Reading the interface of a minibinder against a Bola-like protein

The target was a Bola-like protein from land plants: MGVTREGVEATLTSKLQPTYLEVIDTSGGCGASFAVAIVSSAFEGKRLLERHRIVNTALAEEMKSIHALSISKALTPKQWNDQQPAEEQKAPAAEVQEHPATAVV

The starting design was a 77-residue helical minibinder: SRAERMVERLLRNPEEYVRRFSMQDIIEIGLYVLEELGDERLFLRILRIVSRYSREKGENLAQLYQEFLEEERRRRQ

In silico complex, binder last:
Amino acid sequence: MGVTREGVEATLTSKLQPTYLEVIDTSGGCGASFAVAIVSSAFEGKRLLERHRIVNTALAEEMKSIHALSISKALTPKQWNDQQPAEEQKAPAAEVQEHPATAVV
Amino acid sequence: SRAERMVERLLRNPEEYVRRFSMQDIIEIGLYVLEELGDERLFLRILRIVSRYSREKGENLAQLYQEFLEEERRRRQ
């Protein structure tokens, strides 16, 4: 069976302490390929190449058994907050859009 | 460096190495060219080459390019 999605998640959580983590098996469940979206303060001050290398280094043992890793996002918490979908960003504001302004909600 | 050798191989034998290099290898090539070499023209040439022989790898490089541009914009702020 090799590497599992949960195993990849556990390793990244342990080593990089992400504030957001999404791991998808892109090989139809075979554990041969994964896509990772990860948000961690470990990426602060790092360029994309170094961020990708940090993730690959964290998964060095898993990489022995998987064929492909795609890092769709490697962001700092600030960058993640700046990229939030408009709906998510507006939802908190709409909910705290206190006073009479939120009466229609 | 490994990325340097991969770029050289890819440019010399595009069809062979687009097939042989993993998705991770292709992404590392892209980032090396963009960030270490700072050569956007070479990157776009590589994107065109990769897209010719692999749609999936080309799409991932194109997505990477968008992430790179976004990162560069953030750095200038």
């Amino acid at each position: 069976m090799g590497v599992t999605r949960e195993g990849v998640e556990a390793t990244l959580t342990s080593k990089l302490q992400p504030t957001y983590l999404e791991v998808i098996d892109t090989s139809g469940g075979c554990g041969a390929s994964f896509a990772v979206a990860i948000v961690s303060s470990a990426f602060e001050g790092k360029r994309l190449l170094e961020r990708h290398r940090i993730v690959n280094t964290a998964l060095a043992e898993e990489m022995k058994s998987i064929h492909a890793l795609s890092i769709s996002k490697a962001l700092t918490p600030k960058q993640w907050n700046d990229q939030q979908p408009a709906e998510e960003q507006k939802a908190p504001a709409a909910e705290v859009q206190e006073h009479p302004a939120t009466a229609v909600v | 460096s490994r990325a340097e050798r991969m770029v050289e191989r890819l440019l010399r034998n595009p069809e062979e190495y687009v097939r042989r290099f993993s998705m991770q290898d292709i992404i590392e090539i892209g980032l090396y060219v963009l960030e270490e070499l700072g050569d956007e023209r070479l990157f776009l040439r590589i994107l065109r080459i990769v897209s010719r022989y692999s749609r999936e790898k080309g799409e991932n490089l194109a997505q990477l390019y968008q992430e790179f541009l976004e990162e560069e914009r953030r750095r200038r702020q």

All structures here were modelled, so every effect on binding is a prediction, not a measurement.

The binder rested on the target through its third and fifth helices. On helix 3, L31 lay against target L48, L49 and H52, while E35 hydrogen-bonded to the backbone of those two leucines. Binder E28 formed a salt bridge with target R53, and binder Q24 touched target M63. On helix 5, E71 paired with target R51, and binder R74 leaned on target Q79. Below, residues belong to the binder unless marked as the target's.

Trial 1. With L31K, N60D and L64H, the design was expected to be a much weaker binder than the start. L31 had covered target L48, L49 and H52, whereas N60 and L64 only grazed the surface. The variant could not be placed reliably. A charged lysine probably suited that largely nonpolar patch poorly, though the three mutations were not separated.

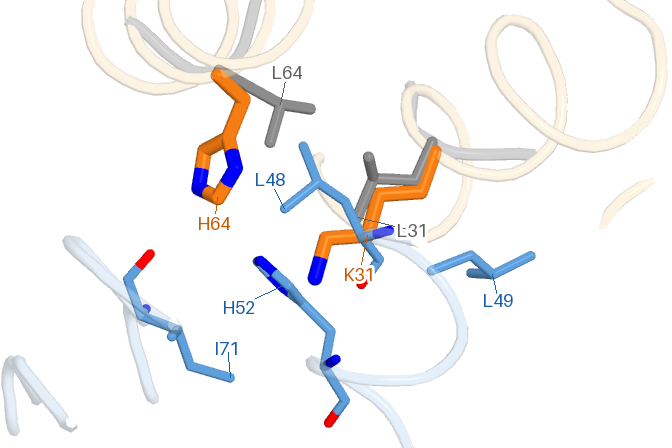
L31K and L64H overlaid on the earlier pose, with old side chains gray, new ones orange, and target L48, L49, H52 and I71 blue. Each close-up shows one of several predicted models, with close polar atoms joined by dashes; the text follows the consensus of the predictions, so the two can differ.

Trial 2. F68Y, on helix 5, was expected to give a much weaker binder. F68 had only brushed target L48, yet adding a hydroxyl left no dependable binding arrangement. So light a contact does not explain the loss.

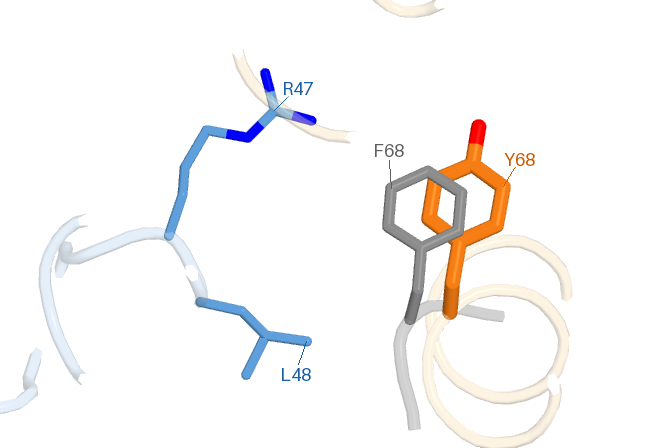
F68Y overlaid on the earlier pose, near target R47 and L48.

Trial 3. The variant carrying I27T and E67N was expected to be a stronger binder and became the baseline, the design to build on. T27 settled against target H52, which isoleucine had scarcely reached. N67 replaced the glutamate's glancing contacts with a hydrogen bond to the backbone of target S72, a task suited to a short, neutral amide. Either mutation could have supplied the gain.

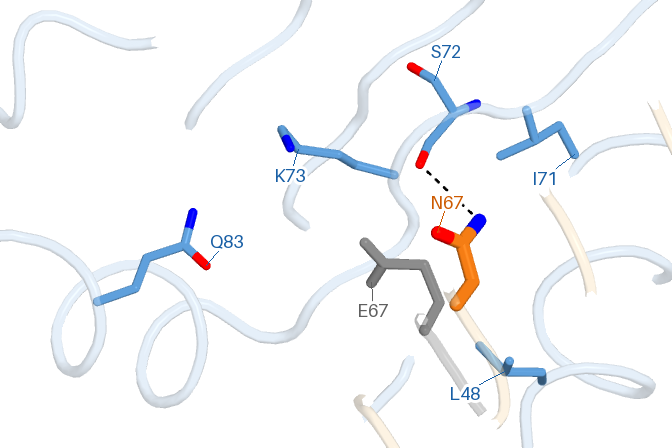
E67N with target L48, I71, S72 and K73.

Trial 4. E35Y was expected to make a far weaker binder than the baseline. The glutamate had nestled against target R47 and L48 and hydrogen-bonded to the backbone of target L48 and L49. With tyrosine, the binder's position became uncertain. A carboxylate suits the exposed backbone NH groups at the start of a helix, and the bulky ring probably could not substitute.

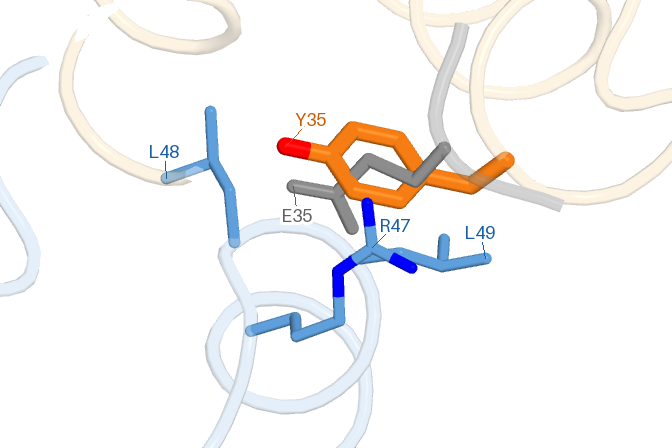
E35Y beside target R47, L48 and L49.

Trial 5. A3P, M23Q and F68Y together yielded what was expected to be a stronger binder, and all three were kept. P3, in helix 1, now brushed target R53. Q23 lay against target A68 as methionine had, and Y68 still only grazed target L48. Elsewhere, E72 gained a salt bridge with target R47. No single mutation can be credited, and the contacts do not explain why F68Y was tolerated here but not in trial 2.

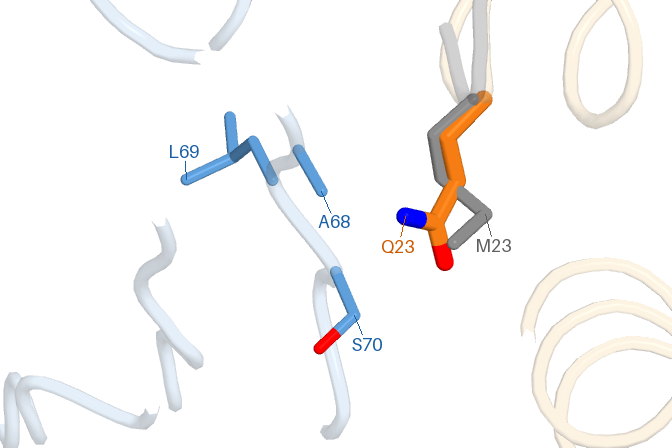
M23Q beside target A68, L69 and S70.

Trial 6. After E28Q and N67H, a much weaker binder was expected. Neutral Q28 lost the salt bridge to target R53, leaving only faint contacts. H67 kept the backbone hydrogen bond to target S72 and also pressed against that residue, while Q24 gained contact with target L69. The lost charge pair seemed the likelier cause, although histidine may have contributed.

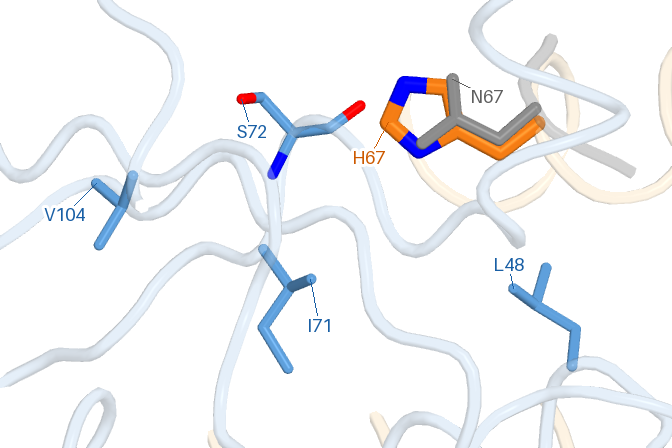
N67H with target L48, I71 and S72.

Trial 7. Combining E35K, E36D and N67Q was expected to produce a far weaker binder. E35 and N67 had both bonded to the target's backbone, while E36 skimmed target L49. No reliable complex emerged. Lysine's side chain cannot accept hydrogen bonds and would sit near positive target R47, making it a plausible culprit.

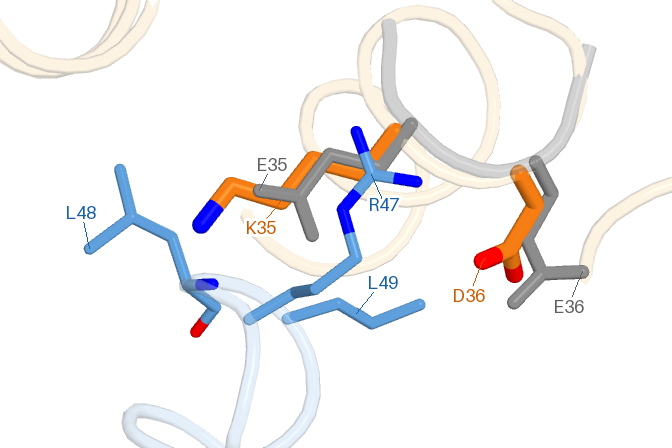
E35K and E36D overlaid on the earlier pose, near target R47, L48 and L49.

Trial 8. The Q63I variant was expected to be a weaker binder. On helix 5, Q63 had made no lasting contact, and isoleucine only grazed target I71 and S72, perhaps leaving its nonpolar surface exposed. The salt bridge from E72 to target R47 also disappeared, but the cause of the decline remained unclear.

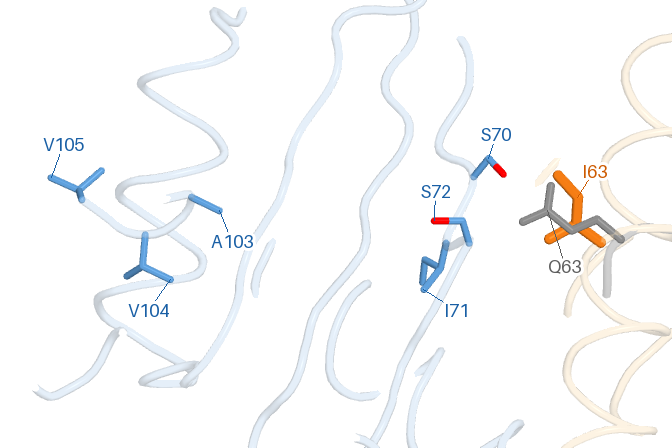
Q63I near target S70, I71 and S72.

Trial 9. Q24F, Y32I and N67Y gave a design expected to be a much weaker binder. Q24 had touched target M63, Y32 had brushed target L49, and N67 had bonded to the backbone of target S72. The variant had no trustworthy placement. Two new aromatic rings may have crowded sites that had held smaller amides.

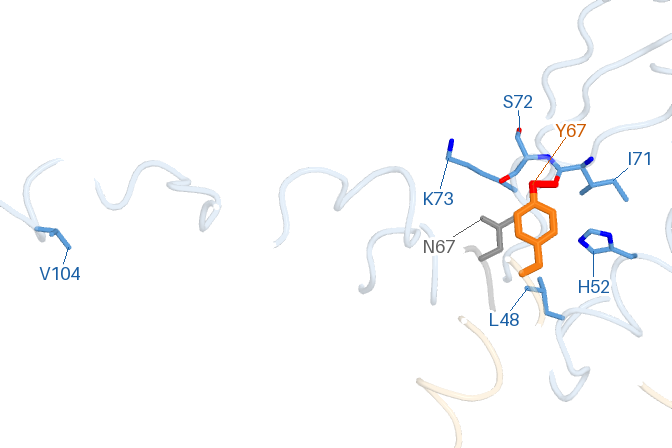
N67Y among target L48, H52, I71 and S72.

Trial 10. With E35P, Q63V and R74M, the expectation was a far weaker binder. No convincing complex was found. Proline removed the carboxylate facing the backbone of target L48 and L49 and may have distorted helix 3. Replacing R74, which had rested on target Q79, or the noncontacting Q63 could have added to the cost.

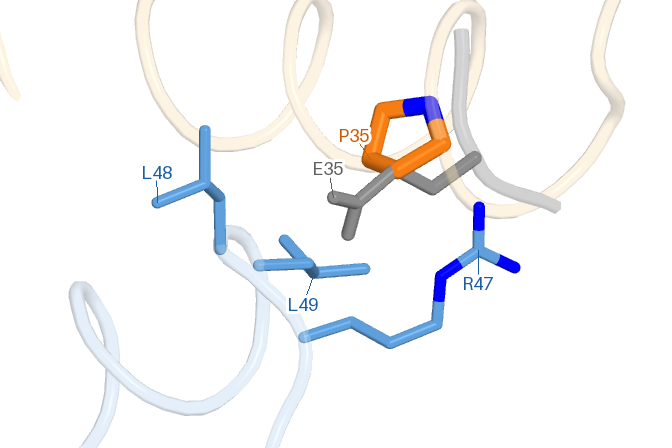
E35P overlaid on the earlier pose, near target R47, L48 and L49.

Trial 11. T27A was expected to make a stronger binder, and it joined the baseline. Alanine only brushed target H52, where threonine had made fuller contact, so added contact at this site was not the explanation. Alanine favors helices and takes little room, so it may have steadied helix 3 or let neighboring residues seat better.

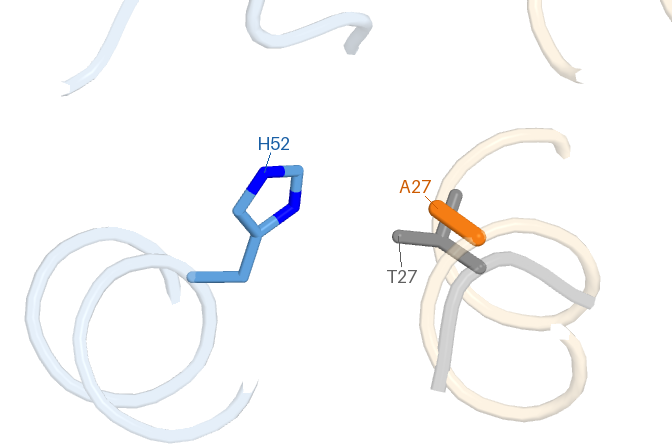
T27A beside target H52.

Trial 12. The charge reversal E71K was expected to leave a much weaker binder. E71 had lain against target L48, formed a salt bridge with target R51 and hydrogen-bonded to target Q79. The lysine variant could not be positioned with confidence, probably because attraction to the arginine had turned into repulsion.

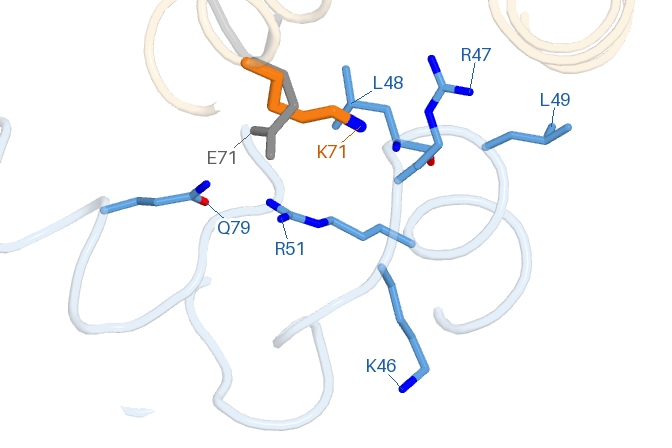
E71K overlaid on the earlier pose, near target L48, R51 and Q79.

Trial 13. A design bearing E35Y, K57Y and E72R was expected to be a far weaker binder. K57 had no regular partner, but both glutamates had engaged target R47, and no dependable arrangement remained. E35Y had been damaging alone and may have sufficed, while R72 could also have repelled the target's arginine.

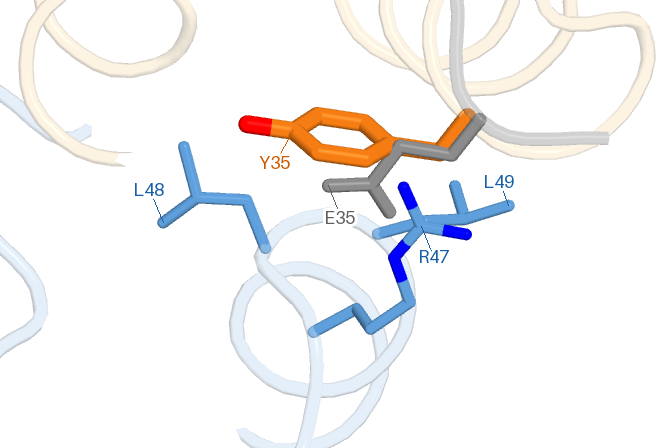
E35Y overlaid on the earlier pose, near target R47, L48 and L49.

Trial 14. From Y32R and L64P, a much weaker binder was expected. Both positions gained contact, R32 with target L49 and P64 with target H52. However, R32 brought positive charge close to target R53, and Q24 lost a hydrogen bond it had been making to the backbone of target L69. Repulsion, a proline within helix 5, or both probably outweighed the closer fit.

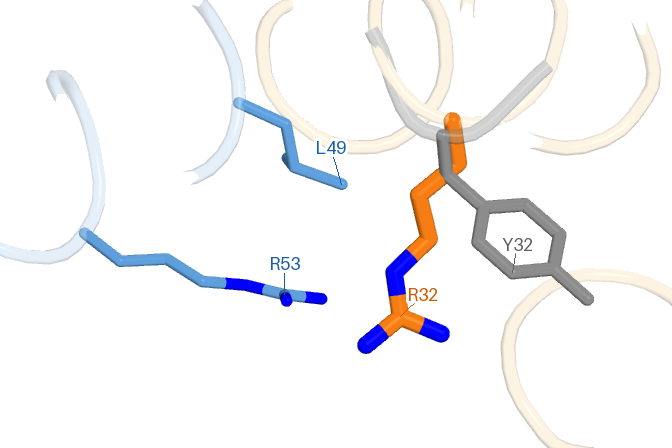
Y32R beside target L49 and R53.

Trial 15. The R74A variant was expected to be about as strong a binder as the baseline and was not kept. Alanine gave up the contact with target Q79, which therefore seemed dispensable. E72 lost its salt bridge to target R47, but R75 no longer sat near that like charge, so those effects may have offset each other.

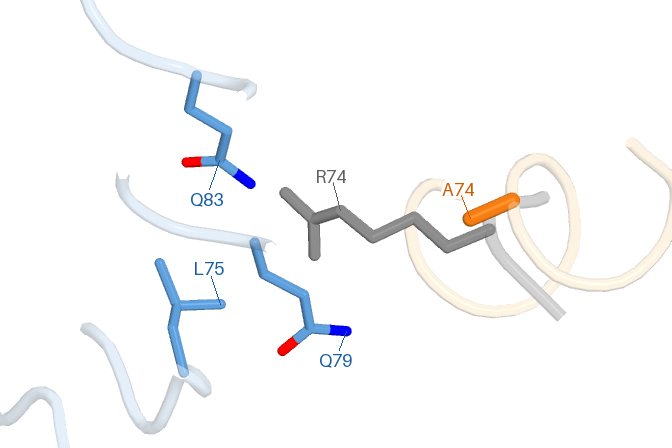
R74A near target L75, Q79 and Q83.

Trial 16. E28D was expected to make neither a clearly stronger nor a clearly weaker binder, so E28 stayed. The shorter aspartate preserved the salt bridge with target R53. Alongside trial 6, this suggested that charge mattered more here than length.

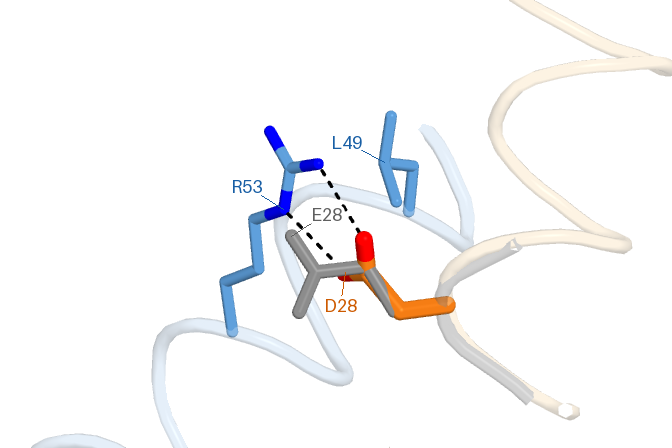
E28D beside target L49 and R53.

The best design came from trial 11. It carried A3P, M23Q, I27A, E67N and F68Y relative to the start and was expected to be a much stronger binder.

Its sequence was: SRPERMVERLLRNPEEYVRRFSQQDIAEIGLYVLEELGDERLFLRILRIVSRYSREKGENLAQLYQNYLEEERRRRQ

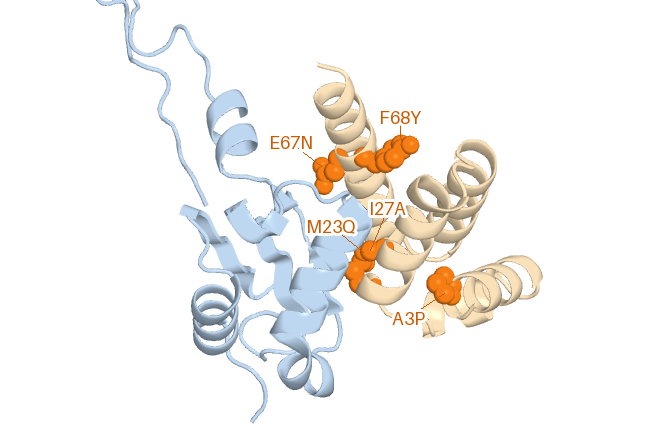
The final complex, with the target pale blue, the binder pale orange and side chains that differ from the start as orange spheres.

Against this target, the predictions favored a nonpolar center flanked by acidic side chains. L31 covered target L48, L49 and H52, E35 held the backbone of those leucines, E71 paired with target R51, and either acid at position 28 met target R53. Single mutations supported the roles of E35 and E71, whereas the evidence for L31 came from a combined change. Alanine was preferred to threonine at position 27. The amides Q23, Q24 and N67 lined target residues A68 to S72, although their separate contributions were unresolved, and R74 appeared optional.

The predictions disfavored replacing E35, and they went against variants that put positive charge near the target's arginines or proline at positions 35 and 64. Tyrosine at position 68 called for caution, since it fared well only alongside other mutations.